# Reshaping a nanobody against the toxin TscT

The target was TscT, a type II toxin-antitoxin system toxin from Staphylococcus.

Target sequence: MNFEMDNLIVAFKVLKGNFEDLKEVQGWFDDENLPYEDHYTMTKDEALSYACGYHEHRIHSKQMFDLLRLYVSDFEKLIEDFKELEKALSDESLTTESDNA

Starting nanobody, numbered sequentially along the chain: QVQLVESGGGMVQPGGSLRLSCAASGFTFSSYYMSWVRRAPGKGPEWVSTITEDGSSTYYADSVKGRFTISRDNAKNTLYLQMNSLKPEDTALYYCARVRVLLTGIYYFSYWGQGTQVTVSS

Folding the sequences together gives this model.
């Protein structure tokens, strides 16, 4: 019993770290690639330079979304396994209490 | 409700053989990797063997390779471990474990049975 719970806790912690890493990477991307304030009018040179980065920005956006999908999918599986374990513990507790009566 | 029930343990002399069984219920057995894990007296758990959902691939710890064979029968929801050429160091409580394999490459034992005792002594 304690092995299953410990394994789930470790898996949740690793997945949390993955989400934190994703957040950090997105923060770096924003800082480097979204430098202009709201309503700032780019010069022609600035606009051309930004446009040259469009393909790279699109790849980044796709990669971030793909990772997010994987992490959410794995999170759902961890929740499923947690619910199975929670049910098993509840049934075990009821059986133990009955036996002690 | 998930259940894993091991059986087939016992006492055997060195060089002997045993076949362990694990009856699974309460989940779709054929959708999961399954493992055998053992715990010797006073020691932590030691991975022994793993088998894929359809049985197409099997993996073994070096200490048992060539002597143990993991198999499964998905029609009977049963996992097996054939143990041959048993040694005193194989003495342990043997557990059947269900393995969750995540898309990110993380895996863990999501459920364990109660274990069956294997004792190898002369």
């Amino acid at each position: 019993m304690n092995f299953e719970m410990d394994n789930l806790i470790v898996a949740f912690k690793v997945l949390k770290g993955n989400f934190e890493d994703l957040k950090e990477v997105q923060g770096w991307f924003d800082d480097e690639n979204l430098p202009y304030e709201d309503h700032y009018t780019m010069t022609k040179d600035e606009a051309l330079s930004y446009a040259c980065g469009y393909h790279e920005h699109r790849i980044h956006s796709k990669q971030m979304f793909d990772l997010l999908r994987l992490y959410v999918s794995d999170f759902e599986k961890l929740i499923e396994d947690f619910k199975e374990l929670e049910k098993a513990l509840s049934d075990e507790s009821l059986t133990t209490e009955s036996d002690n009566a | 409700q998930v259940q894993l029930v091991e059986s087939g343990g016992g006492m055997v002399q060195p060089g002997g053989s045993l076949r362990l069984s694990c009856a699974a219920s309460g989940f779709t057995f054929s959708s999961y990797y399954m493992s055998w894990v053992r715990r010797a007296p006073g020691k932590g758990p030691e991975w022994v063997s793993t088998i894929t959902e359809d049985g197409s691939s099997t993996y073994y710890a070096d200490s048992v390779k060539g002597r143990f064979t993991i198999s499964r029968d998905n029609a009977k929801n049963t996992l097996y471990l054939q143990m041959n050429s048993l040694k005193p160091e194989d003495t342990a409580l043997y557990y059947c474990a269900r393995v969750r394999v995540l898309l990110t490459g993380i895996y863990y034992f999501s459920y364990w049975g109660q274990g069956t005792q294997v004792t190898v002594s002369s």

All structures and effects on binding were computed, not measured.

## The three binding loops

The first mutant, Ser110→Thr/Tyr111→Glu in the nanobody's CDR3, scored level with the starting design, which remained the template for further substitutions. That design had no reliable placement on the target. In the mutant, Thr110 only grazed target Glu4 and Asp81, while Glu111 lay near target Glu4 and Glu84, where like charges would be expected to repel.

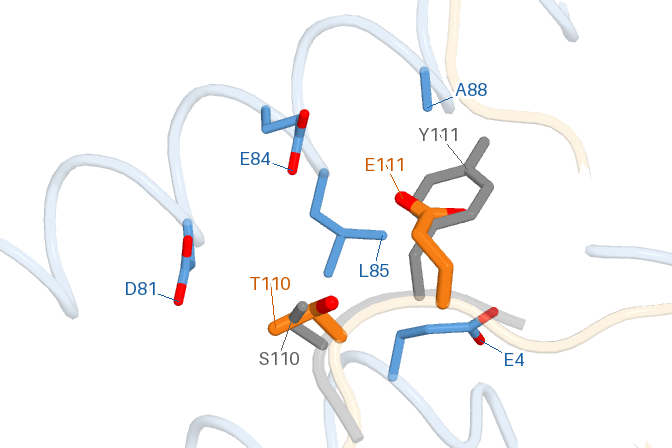
Ser110→Thr/Tyr111→Glu near target Glu4, Asp81 and Glu84, with old side chains gray, new ones orange and target residues blue. In every panel, a dashed line is a polar contact in that particular model; only those that persist from model to model count as bonds in the text.

Leu103→Gly, also in CDR3, left predicted binding essentially unchanged and was not kept. Neither version docked convincingly, so the role of the lost side chain could not be read.

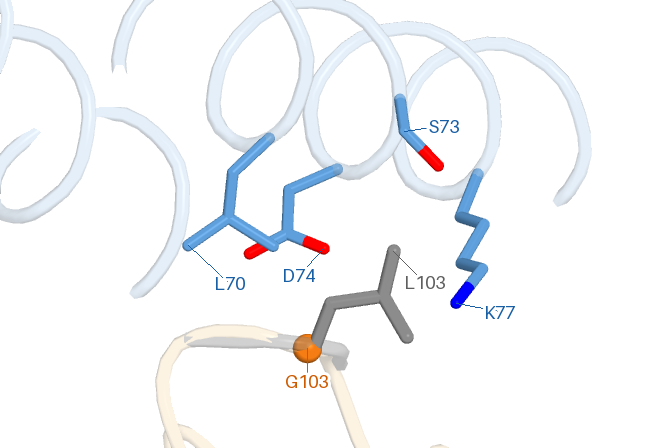
Leu103→Gly beside target Leu70, Ser73, Asp74 and Lys77.

Tyr32→His/Thr104→Arg, spanning CDR1 and CDR3, was disfavored by the calculation. Placement was uncertain before and after, leaving no contacts to explain the decline.

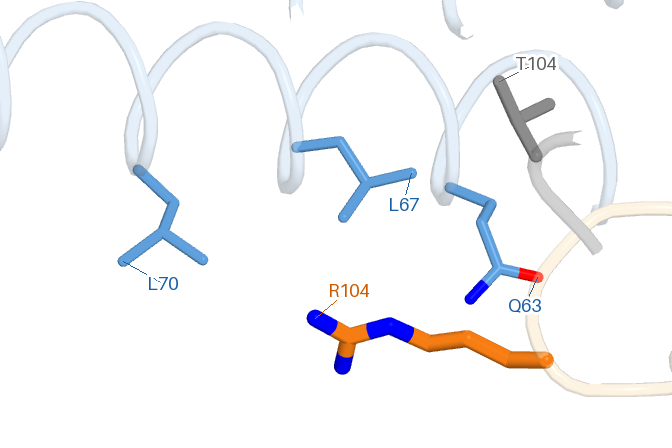
Thr104→Arg near target Gln63, Leu67 and Leu70, with the old binder laid onto the new pose.

In CDR2, Thr52→Ser scored about the same as the template and was set aside. Removing a methyl group while keeping the hydroxyl left the binding mode unresolved.

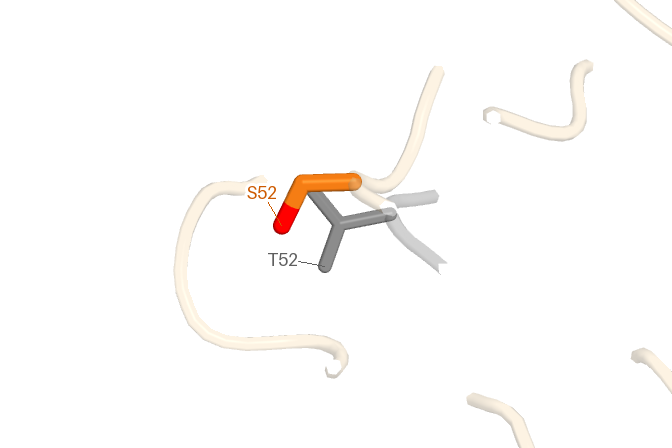
Thr52→Ser, with no target residue close enough to draw.

## CDR3 and the target's Asp74 and Asp81

Arg100→Ser in CDR3 was predicted to strengthen binding, and this mutant became the template. The nanobody now took up a defined position, with Ser100 hydrogen-bonded to target Asp81. Arginine might seem the natural partner for an aspartate, but a small hydroxyl side chain may have fitted more easily.

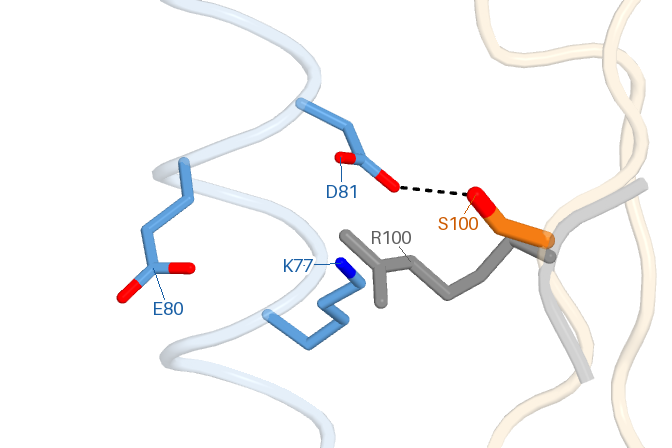
Arg100→Ser beside target Lys77, Glu80 and Asp81.

Leu102→Thr/Phe109→Tyr scored far above that template, and both substitutions were carried forward. Leu102 had rested against target Asp74, Lys77 and Leu78. Thr102 still packed against Asp74 and Leu78 and added a hydrogen bond to the aspartate. Tyr109, like the phenylalanine before it, lay against target Asn7 and made a backbone hydrogen bond to it.

Elsewhere, binder Thr104 gained contact with target Leu70 and Asp74, and binder Arg39 with target Phe3. Target Asp81 lost its salt bridge to binder Arg98 and its hydrogen bond to Ser100. Threonine's hydroxyl and methyl groups plausibly suited a spot between an acid and a leucine, although the gain could not be assigned to either substitution alone.

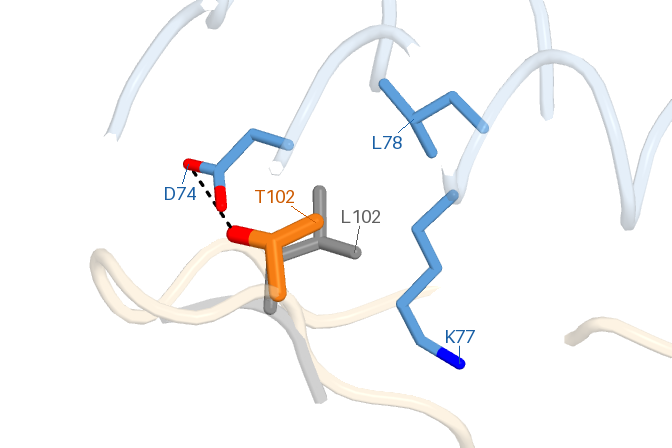
Leu102→Thr beside target Asp74, Lys77 and Leu78.

## The middle of CDR3 against the target helices

Tyr108→Ser was predicted to weaken binding sharply. The tyrosine had packed against target Leu8, Ala11, Leu78 and Asp81 and hydrogen-bonded to that aspartate, linking two helical stretches. With serine, the nanobody had no dependable pose, suggesting that a hydroxyl could not replace the ring's bulk and reach.

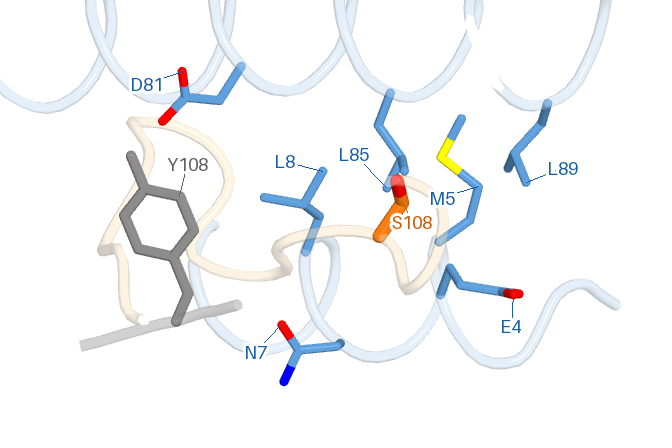
Tyr108→Ser laid onto the earlier pose, near target Asn7, Leu8 and Asp81.

The calculation strongly disfavored Ile106→Val/Tyr109→Phe. Ile106 had covered a hydrophobic patch formed by target Ala11, Val14 and Leu15, and Tyr109 had engaged target Asn7. Although the mutant lacked only one carbon and one hydroxyl, it could no longer be placed with confidence. Either loss, or both, could have been responsible.

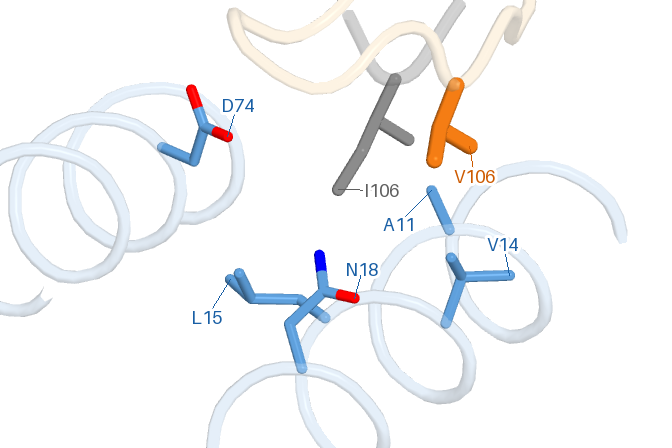
Ile106→Val beside target Ala11, Val14 and Leu15.

Thr102→Asn scored far below the template. Threonine had combined a hydrogen bond to target Asp74 with packing against Leu78, whereas the mutant gave no clear binding mode. Asparagine can also donate hydrogen bonds, so the site probably needed threonine's compact, partly nonpolar shape as well.

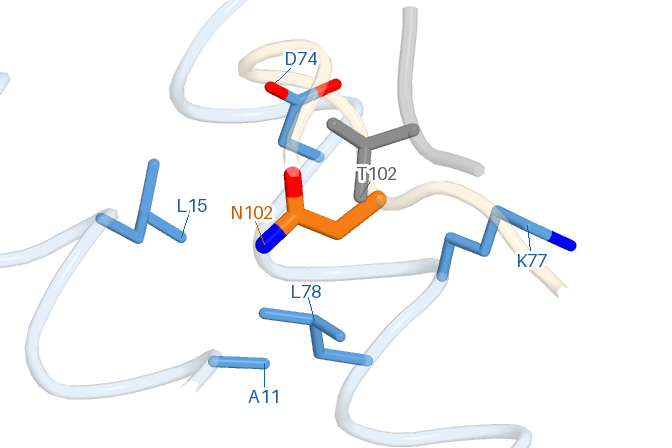
Thr102→Asn laid onto the earlier pose, near target Asp74, Lys77 and Leu78.

Ile106→Leu/Tyr108→Asp was predicted to diminish binding greatly, and the docking became uncertain. The pair reshaped the side chain on target Ala11, Val14 and Leu15 and removed the ring between target Leu8 and Leu78. In the old arrangement, Asp108 would also have brought a negative charge toward target Asp81, a likely further penalty.

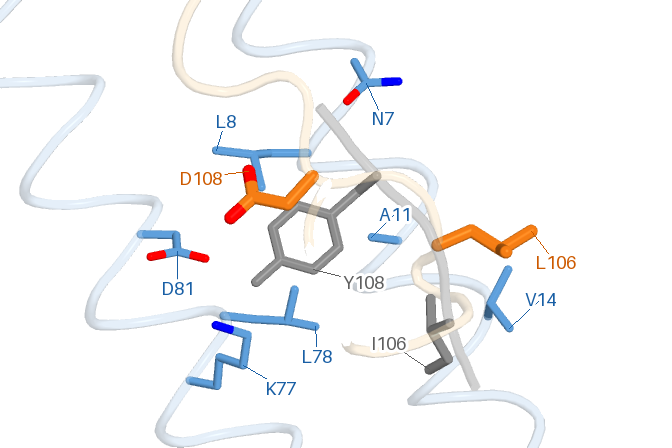
Ile106→Leu/Tyr108→Asp laid onto the earlier pose, near target Leu8, Ala11, Val14, Leu78 and Asp81.

## CDR3 from target Leu70 across to Asn7

Leu103→Lys/Ser110→Thr was heavily disfavored. Lys103 kept the backbone hydrogen bond to target Asp74 but lost the leucine's packing against target Leu70. Thr110 pressed against target Asp81, whereas serine had only brushed Asp81 and Leu85. Lysine may have suited its site poorly, or the added methyl at 110 may have crowded the interface, but the contacts did not settle which.

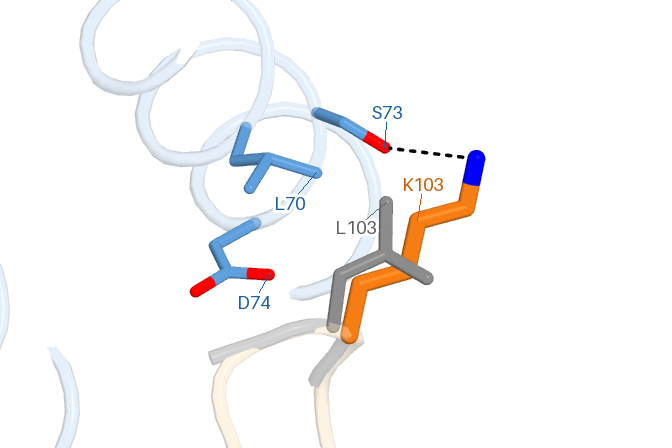
Leu103→Lys beside target Leu70, Ser73 and Asp74.

With Tyr109→Pro, predicted binding weakened markedly and no trustworthy pose remained. Tyr109 had held target Asn7 through packing and a backbone hydrogen bond. Proline lacks both the aromatic ring and a backbone NH, and it restricts the chain's shape, any of which could have disrupted that contact.

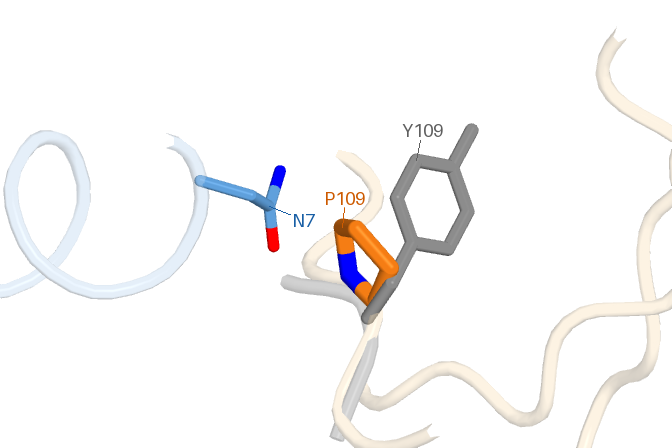
Tyr109→Pro laid onto the earlier pose, beside target Asn7.

Arg98→Phe/Ile106→Val scored far below the template and left the complex poorly defined. Arg98 had made only glancing contact with target Glu84, though its charge may have complemented this acidic surface. Valine at 106 had now appeared in two large declines, hinting that the target's Ala11, Val14 and Leu15 patch needed the full isoleucine, but neither mutant isolated that substitution.

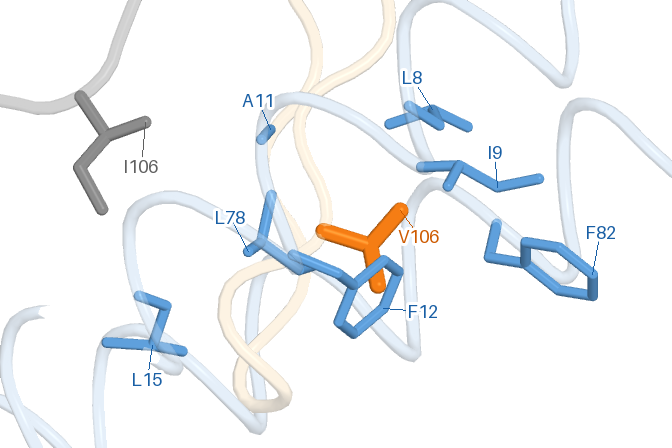
Ile106→Val laid onto the earlier pose, near target Ala11, Phe12, Leu15 and Leu78.

On its own, Ile106→Leu was predicted to weaken binding substantially. Leucine still touched target Val14 but no longer Ala11 or Leu15. Binder Thr102 lost its packing against target Leu78, and binder Leu103 and Thr104 lost their backbone hydrogen bonds to target Asp74. New contacts did not compensate: binder Val2 met target Glu84, and binder Arg98 and Ser100 regained their bonds to target Asp81. Because the two side chains are isomers, the position of the branch apparently mattered for seating the loop.

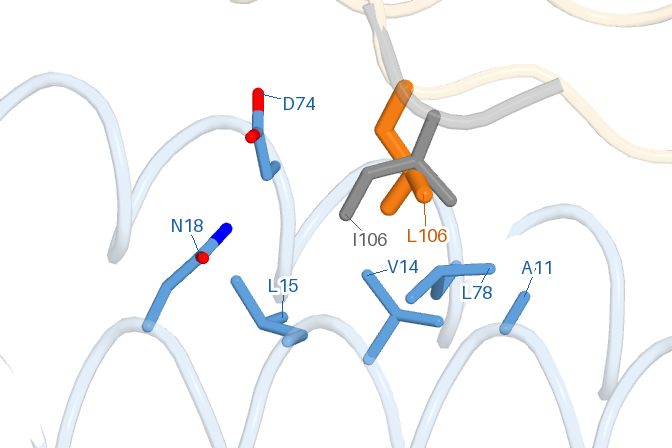
Ile106→Leu beside target Ala11, Val14 and Leu15.

Thr104→Tyr/Tyr109→Ser was strongly disfavored by the calculation. Thr104 had nestled against target Leu70, Tyr71 and Asp74, hydrogen-bonding to the aspartate through both backbone and side chain. The mutant had no settled pose, perhaps because tyrosine was too large for that niche, because serine offered target Asn7 less surface, or both.

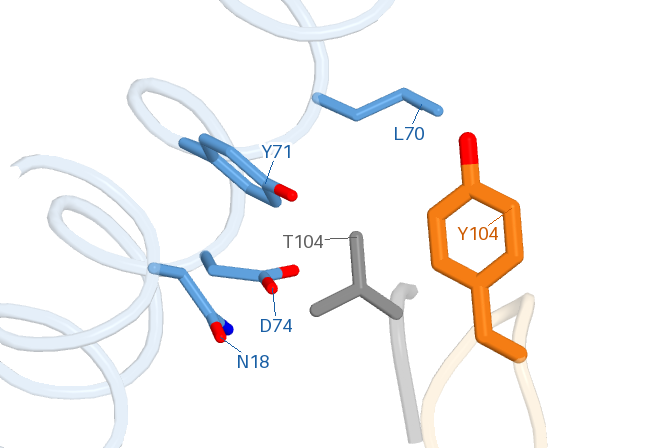
Thr104→Tyr laid onto the earlier pose, near target Asn18, Leu70, Tyr71 and Asp74.

## Along the target surface from Leu70 to Glu92

Leu103→Pro/Tyr111→Leu was predicted to boost binding and became the new template. Pro103 packed against target Ser73 and Asp74, giving up the leucine's contact with Leu70 and its backbone hydrogen bond to Asp74. Leu111 merely skimmed target Leu85 and Ala88, where tyrosine had rested on Ala88, and binder Val2 gained contact with target Glu84. These exchanges did not obviously explain the improvement. Proline may have stiffened the loop in a useful shape, but its effect was not separated from that of Leu111.

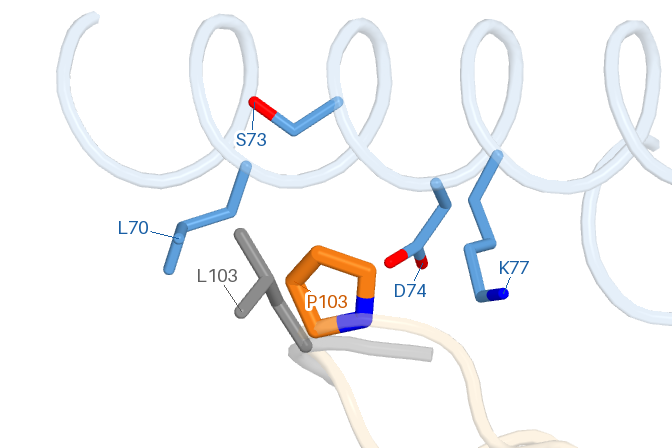
Leu103→Pro beside target Leu70, Ser73, Asp74 and Lys77.

Against this template, Arg98→Asn/Thr104→Tyr scored far lower. Arg98 had by now formed a salt bridge with target Glu84, which neutral asparagine could not reproduce, and tyrosine again replaced the threonine bonded to target Asp74. The mutant could not be positioned reliably, and either substitution may have contributed.

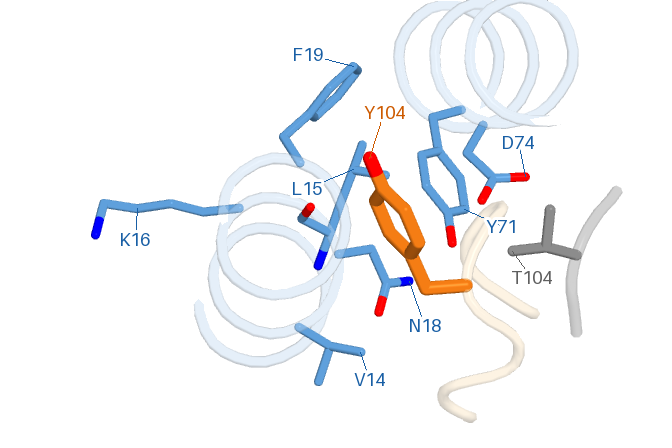
Thr104→Tyr laid onto the earlier pose, near target Leu15, Asn18, Tyr71 and Asp74.

Thr104→Leu alone greatly diminished predicted binding and left no convincing complex. Leucine might have seemed a good match for target Leu70 and Tyr71, but it is bulkier than threonine and has no hydroxyl for target Asp74. Together with the tyrosine mutants, this suggested a need for a small hydrogen-bond donor.

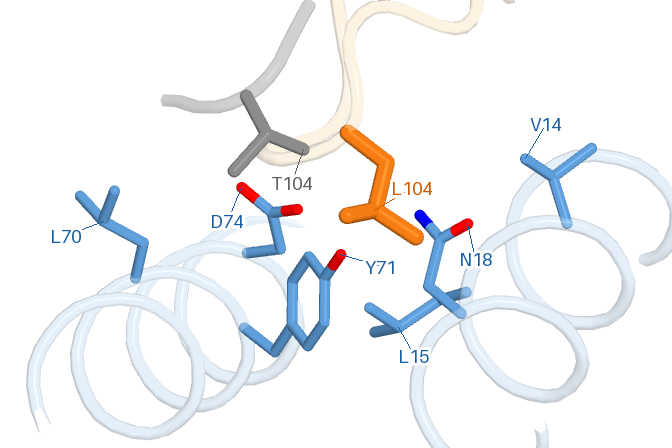
Thr104→Leu laid onto the earlier pose, near target Leu70, Tyr71 and Asp74.

Pro103→Leu/Ser110→Leu was disfavored by a wide margin. Leu103 recovered the backbone hydrogen bond to target Asp74 but lost the proline's packing against Ser73 and Asp74. Leu110 reached target Leu8 in addition to Asp81, which serine had already contacted. The nanobody shifted, separating its Val2 and Arg98 from target Glu84 and its Gln114 from target Glu92. Since earlier templates had accommodated Leu103, bulk at 110 was a plausible, though unproven, cause.

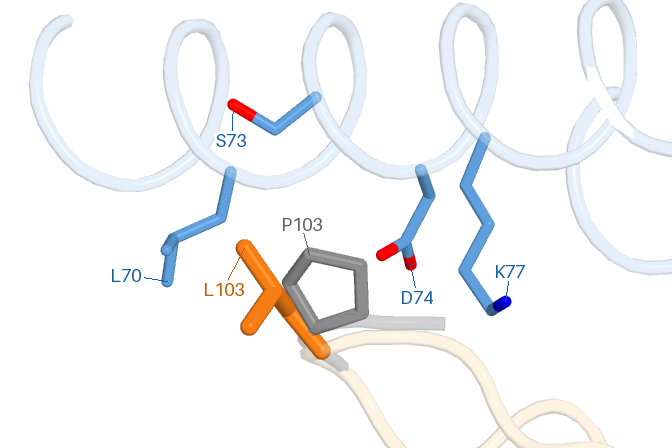
Pro103→Leu beside target Leu70, Ser73, Asp74 and Lys77.

## The whole interface

The best design carried Arg100→Ser/Leu102→Thr/Leu103→Pro/Phe109→Tyr/Tyr111→Leu. It scored far above the starting nanobody, and its interface was predicted with moderate confidence.

Final sequence: QVQLVESGGGMVQPGGSLRLSCAASGFTFSSYYMSWVRRAPGKGPEWVSTITEDGSSTYYADSVKGRFTISRDNAKNTLYLQMNSLKPEDTALYYCARVSVTPTGIYYYSLWGQGTQVTVSS

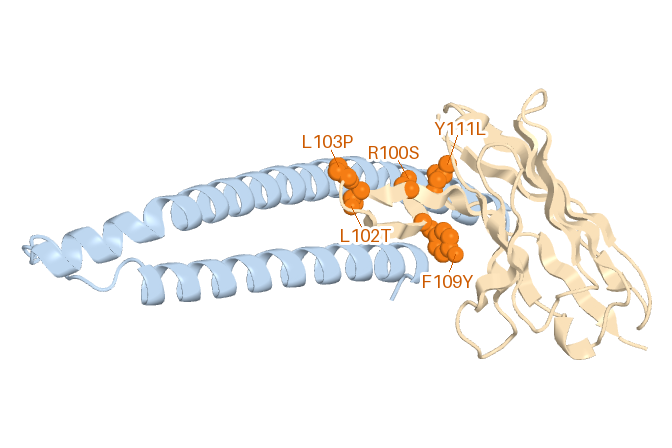
The final complex, with the target pale blue, the binder pale orange and side chains that differ from the start as orange spheres.

The predictions favored a CDR3 that offered hydroxyl groups to the target's aspartates and closely fitted nonpolar surface to its helices. Small threonines at binder positions 102 and 104 held target Asp74, Ile106 covered target Ala11, Val14 and Leu15, and Tyr108 bridged target Leu8 and Leu78 while bonding to Asp81. Binder Tyr109 lay against target Asn7, and Arg98 paired with target Glu84. Around this core, framework residues Arg39, Pro45, Tyr95 and Trp112 packed against target Phe3, though their importance went untested.

The calculation also preferred serine to arginine at 100, and favored Pro103 and Leu111 as a pair. The clearest substitutions to avoid were asparagine at 102, leucine at 104 or 106, serine at 108 and proline at 109. Paired substitutions argued less directly against shortening Ile106, enlarging Ser110 or removing the charge at 98. At the center of this interface, predicted binding appeared to depend on side-chain shape as well as chemical class.